The binder covers a long, mostly helical face of its target, an ESAT-6-like protein from Chloroflexota. Leucines, methionines and aromatic rings make up much of this surface, with charged residues among them. The binder, an 88-residue minibinder, lays its helices 1 and 4 against it. All structures and outcomes here come from computation, not measurement.

Target sequence: MSAPIIQSHYDELAAIGRTFERYADELNAMQRLMTNCLDQLRRGGWRGEGAEAFYDEMLDSVLPALMRLRHALQDAAFSTKQIVHTLSRAELEAAQLFG

Starting binder sequence: MDIDSVEDVVKPAKTALIKQYKAFVGEDDDDDQDILAKIFKKSPDDDDDDDDDDMVSPLRLKLRIIIAIVKIAFLLSKLRKFISKVNR

Every mutation is in the binder. Each trial is compared with the baseline, the best design up to that point.

Trial 1. In helix 1, V9 rests against target R68, L69 and A72, while K19 has no steady partner. What does V9E+K19R do?

Prediction: The pair is predicted to be beneficial and enters the baseline. E9 forms a salt bridge with target R68 and still touches L69, while R19 grazes target E57. The new charge pair probably helps, though neither mutation is tested alone.

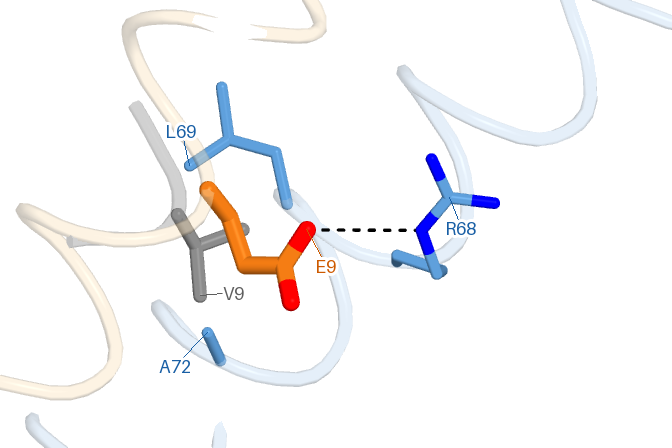
V9E with target R68, L69 and A72, showing the old side chain in gray, the new in orange and target residues in blue. Each close-up shows one of several predicted models, with close polar atoms joined by dashes; a bond that most other predictions lack is treated as absent in the text.

Trial 2. Binder Q20 hydrogen-bonds to the backbone of target F54 and lies against F54, E57, M58 and V62. Its helix 1 neighbor F24 also meets target F54. How does Q20L+F24I fare?

Prediction: Predicted affinity rises, and both mutations are kept. The new side chains touch the same residues, without the hydrogen bond. Leucine may suit this largely nonpolar patch better than an amide does.

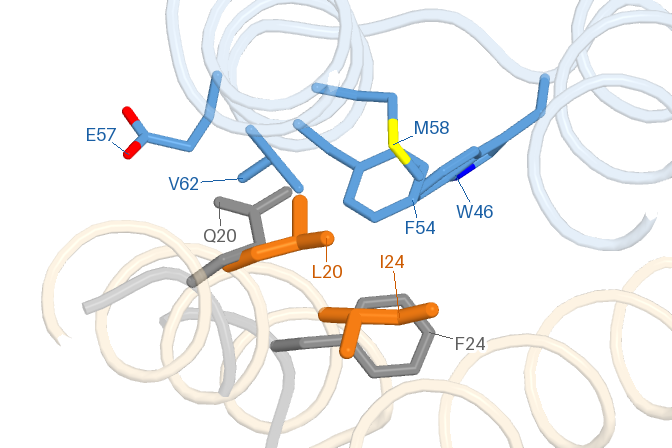
Q20L+F24I with target W46, F54, E57, M58 and V62.

Trial 3. Binder E9 pairs with target R68. In helix 4, K78 leans on target Y23 and I83 has no steady contact. What follows from E9I+K78D+I83A?

Prediction: The variant badly underperforms in silico, with no reliable binding pose. Isoleucine cannot keep the salt bridge, and aspartate may be repelled by target E26, but the cause is uncertain.

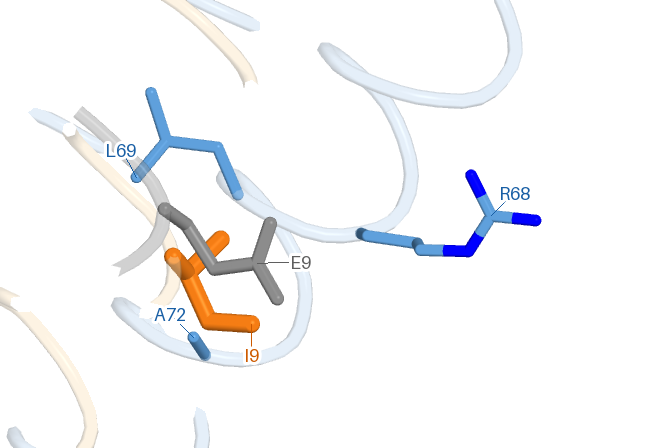
E9I with target R68, L69 and A72.

Trial 4. Along helix 4, I65 touches target C37, F54 and M58; L79 touches target F20, Y23, L69 and L73; and F82 touches target I16, T19 and F20. What about I65Y+L79M+F82H?

Prediction: These mutations are predicted to be strongly deleterious, and the binder cannot be placed with confidence. A bulky tyrosine and a more polar histidine may disrupt two hydrophobic patches at once.

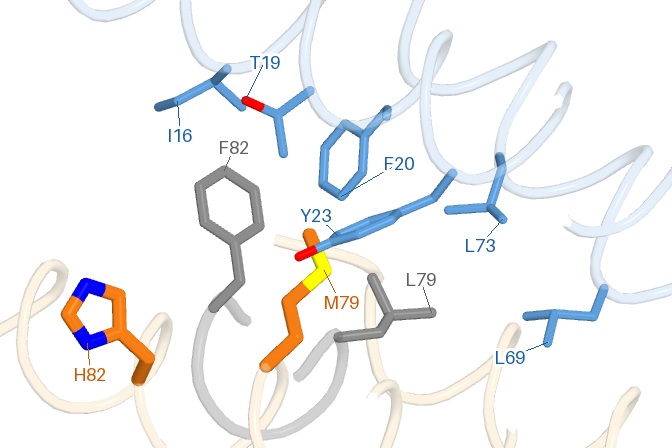
L79M+F82H, overlaid on the baseline pose, with target I16, T19, F20, Y23, L69 and L73.

Trial 5. Binder L79 and F82 share target F20 as a partner. What is the effect of L79Y+F82A?

Prediction: Predicted affinity falls sharply. Y79 retains target F20, Y23 and L73 but loses L69, and A82 makes no steady contact. Removing the large nonpolar group at 82 is a plausible cost, although tyrosine may also fit poorly.

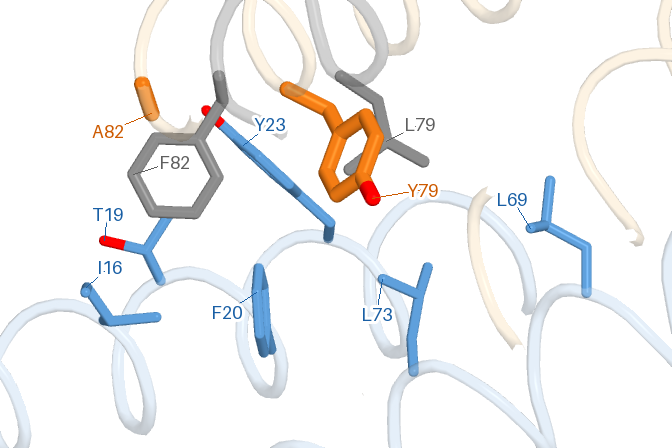
L79Y+F82A with target I16, T19, F20, Y23, L69 and L73.

Trial 6. In helix 4, P58 brushes target L41, K71 meets target M30, and L75 lies on target Y23 and E26. How does P58V+K71P+L75F compare?

Prediction: It is predicted to destabilize the complex greatly, and no dependable pose emerges. Proline within a helix removes a backbone hydrogen bond, making K71P a reasonable suspect among the three.

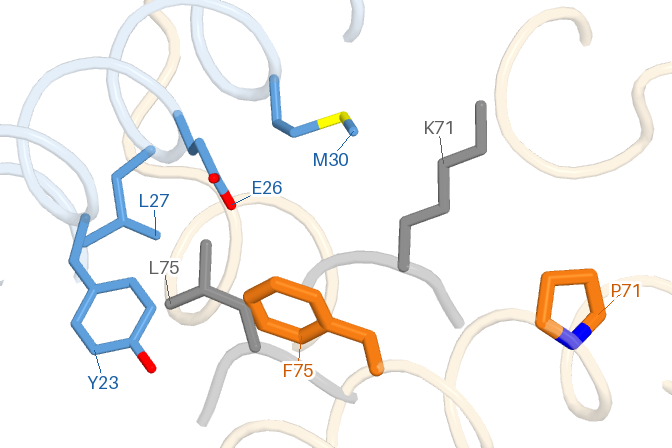
K71P+L75F, overlaid on the baseline pose, with target Y23, E26, L27 and M30.

Trial 7. L17 in helix 1 just reaches target V62, while L61 in helix 4 sits against target C37, Q40 and L41. What happens with L17I+L61K?

Prediction: The pair underperforms by a wide margin in silico, leaving the pose uncertain. A charged lysine may be a poor substitute for leucine beside target C37 and L41.

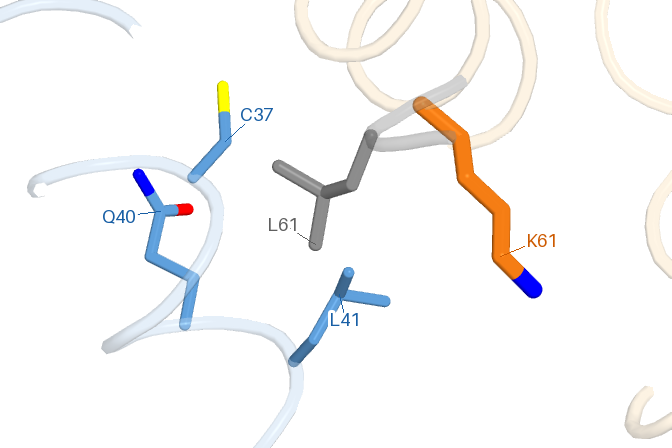
L61K, overlaid on the baseline pose, with target C37, Q40 and L41.

Trial 8. Binder L17 and L61 have those same contacts, and E27, in a binder loop, has no steady ones. What does L17K+E27Q+L61R do?

Prediction: Predicted affinity drops steeply, again without a trustworthy pose. Both trials fit a preference for a nonpolar residue at 61, but both also change position 17.

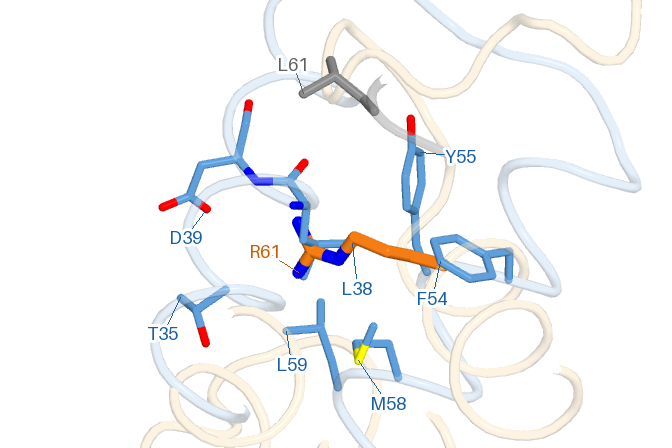
L61R, overlaid on the baseline pose, with target residues including L38, D39, F54 and M58.

Trial 9. In helix 1, A13 lightly touches target A65, L66 and L69, and A23 grazes target F54. V86 in helix 4 contacts target I16. How does A13V+A23K+V86I fare?

Prediction: It outperforms the baseline in silico and replaces it. V13 now sits firmly against its three neighbors, and I86 adds target F20. K23 lies along target A53 and F54 and forms a salt bridge with E57. The larger side chains probably fill spare room, and the charge pair may contribute.

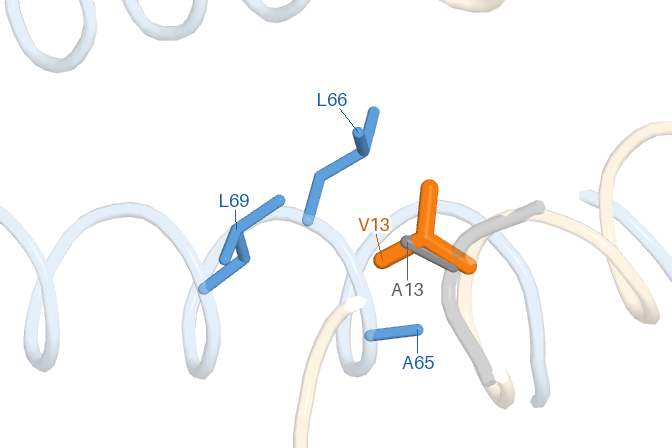
A13V with target A65, L66 and L69.

Trial 10. P12 in helix 1 skims target A65 and R68, while binder F82 now covers target I16, T19, F20 and Y23. What comes of P12D+F82L?

Prediction: The pair is predicted to be roughly neutral and is not kept. D12 forms a salt bridge with target R68, while L82 loses target Y23. A gain and a loss may cancel, or both may be small.

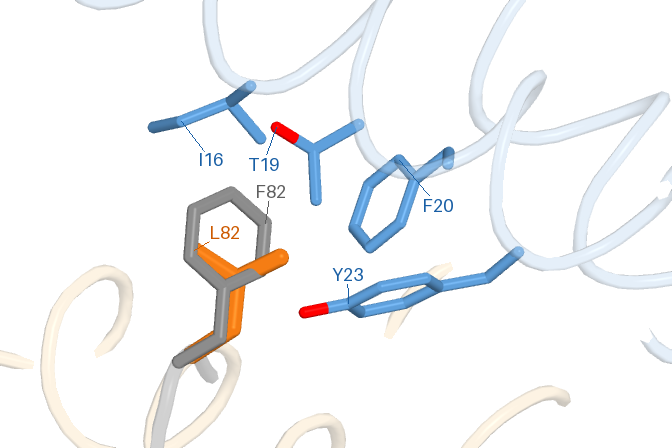
F82L with target I16, T19, F20 and Y23.

Trial 11. M1, at the binder's tip, brushes target I83. In helix 4, I72 meets target L27, M30 and L66, and L79 meets target F20, Y23 and L73. What about M1Y+I72M+L79I?

Prediction: The set is predicted to be highly deleterious. Y1 and M72 keep their partners, while I79 loses target F20. These modest contact changes do not explain so large an effect.

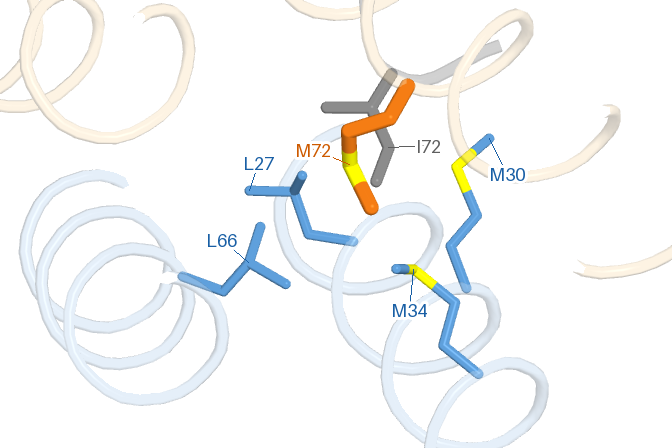
I72M with target L27, M30, M34 and L66.

Trial 12. Binder R19 now forms a salt bridge with target E57, and F82 covers target I16, T19, F20 and Y23. How does R19K+F82L compare?

Prediction: Predicted affinity is about unchanged, so the baseline stays. K19 touches target E57 without the bridge, and L82 holds only target T19 and F20. That bridge seems dispensable here, and leucine may supply enough nonpolar bulk at 82.

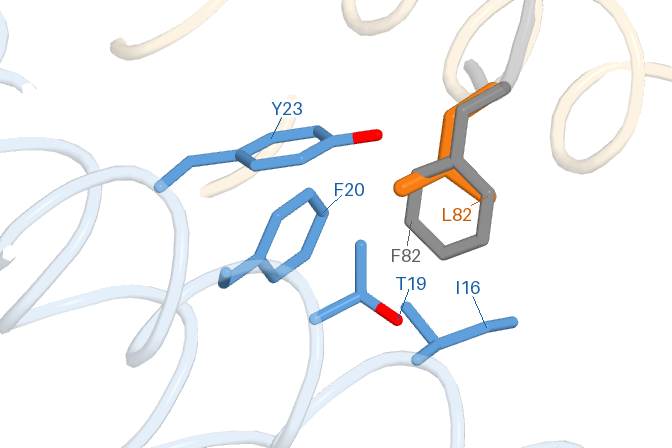
F82L beside target I16, T19, F20 and Y23.

Trial 13. Binder K23 pairs with target E57. In helix 4, K62 contacts target L41 and W46, and A68 faces target M34. What follows from K23R+K62M+A68W?

Prediction: The combination is predicted to destabilize the complex severely and yields no convincing pose. Tryptophan may be too large for the space alanine occupies, though the other mutations could contribute.

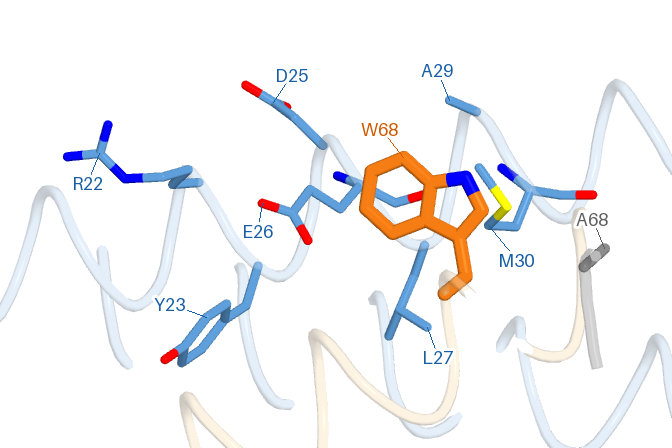
A68W, overlaid on the baseline pose, with target residues including Y23, E26, L27 and M30.

Trial 14. Binder E9 pairs with target R68, I24 rests on target F54, and I69 in helix 4 grazes target M34. What is the effect of E9D+I24M+I69L?

Prediction: The variant underperforms in silico. D9 stays beside target R68 without a salt bridge, and M24 scarcely reaches target F54, although binder L69 settles against target M34 and M58. Aspartate may be too short to maintain the charge pair.

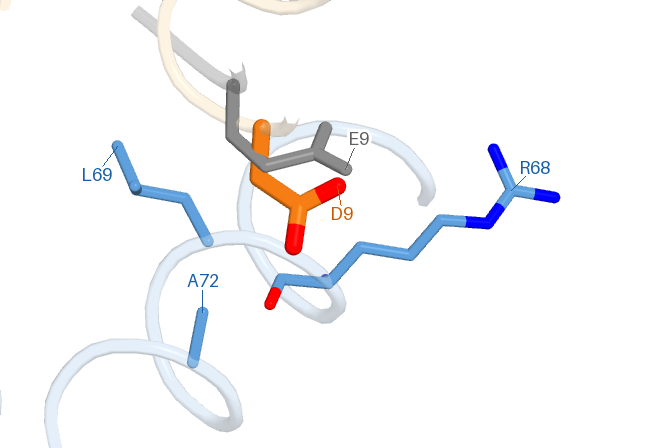
E9D with target R68, L69 and A72.

Trial 15. Binder E9 and I24 face target R68 and F54 respectively, and L76 in helix 4 brushes target L69. What does E9K+I24F+L76F do?

Prediction: Predicted affinity falls a long way. F24 contacts target F54 and F76 presses on target L69, but K9 cannot form the salt bridge with target R68. Charge reversal is a likely cost, and the two rings may add crowding.

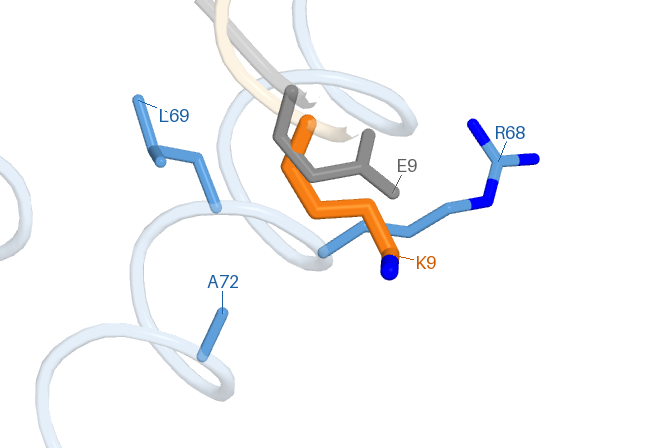
E9K with target R68, L69 and A72.

Trial 16. Binder M1, S5 in helix 1 and I69 in helix 4 make glancing contact with target I83, A72 and M34, respectively. How does M1T+S5Y+I69W fare?

Prediction: It underperforms heavily in silico, with no reliable placement. Light contact need not mean there is room for a large aromatic ring, so crowding is a possible cause.

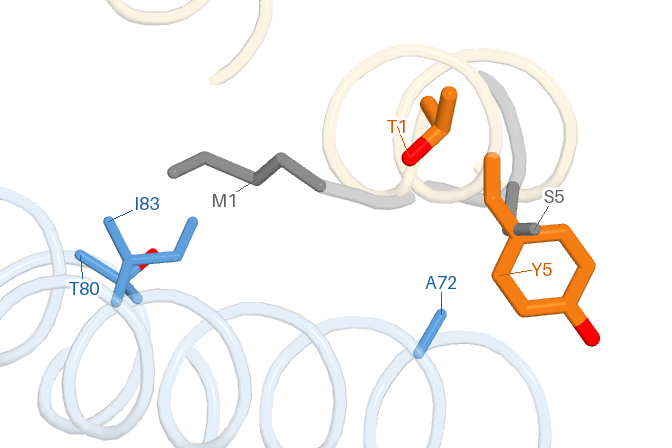
M1T+S5Y with target A72, T80 and I83.

Trial 17. Binder L79 touches target F20, Y23 and L73. V25 in helix 1 and R88 at the binder's end have no steady partners. What happens with V25Q+L79I+R88Q?

Prediction: The set is predicted to stabilize the complex and joins the baseline. I79 keeps target Y23 and L73, neither glutamine makes steady contact, and binder K78 gains a salt bridge with target E26. That bridge may help, but no single mutation can be credited. L79I also appears in trial 11, so its companions evidently matter.

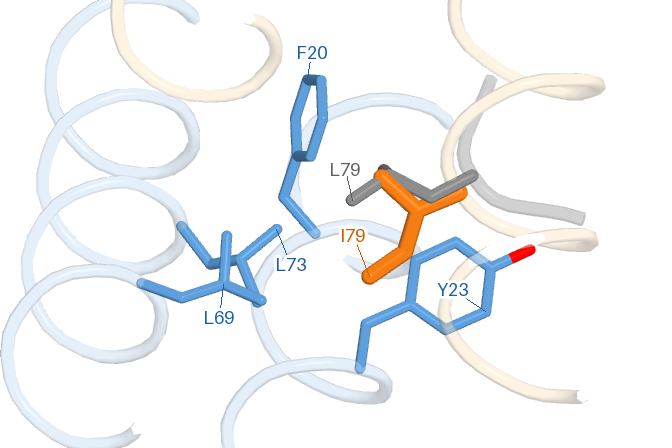
L79I with target F20, Y23, L69 and L73.

Trial 18. Binder E9, R19 and K78 form salt bridges with target R68, E57 and E26, respectively, and R19 also hydrogen-bonds to target S61. What comes of E9R+R19Y+K78L?

Prediction: The mutations are predicted to be deleterious. All three bridges disappear: R9 puts positive charge near target R68, Y19 simply rests on target E57, and L78 hardly touches target Y23. Poorer charge matching is the likely reason.

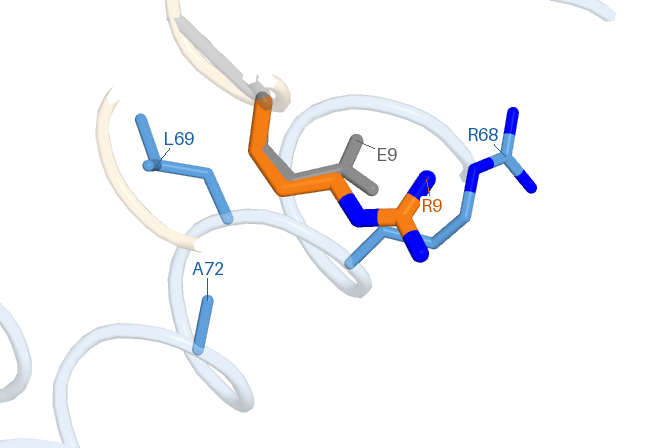
E9R with target R68, L69 and A72.

The best design overall comes from trial 17. It carries V9E+A13V+K19R+Q20L+A23K+F24I+V25Q+L79I+V86I+R88Q, far outperforms the starting binder in silico and has a confidently predicted interface.

Final binder sequence: MDIDSVEDEVKPVKTALIRLYKKIQGEDDDDDQDILAKIFKKSPDDDDDDDDDDMVSPLRLKLRIIIAIVKIAFLLSKIRKFISKINQ

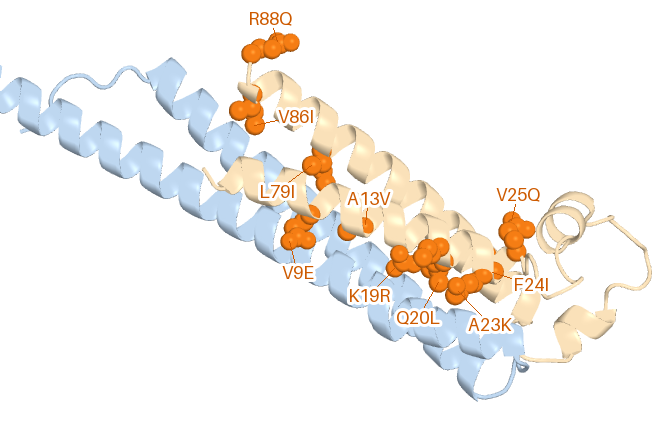
The whole final complex, with the target in pale blue, the binder in pale orange and side chains that differ from the start as orange spheres.

Against this target, the predictions favor two helices that combine nonpolar packing with matched charges. On binder helix 1, that means medium-sized aliphatic side chains: V13 against target A65, L66 and L69, and L20 and I24 around target F54. On helix 4, binder L61, I65, I72, L75, I79, F82 and I86 form a hydrophobic strip running from target L41 to I16, and leucine appears tolerable at 82. The favored charges are glutamate at binder position 9 for target R68, basic residues at 19 and 23 near target E57, and lysine at 78 for target E26.

Because the mutations come in groups, the warnings are inferences. The predictions disfavor a shorter or positive side chain in place of binder E9, positive charge at 61, alanine at 82, proline in the middle of helix 4, and large aromatic rings at 5, 65, 68 or 69.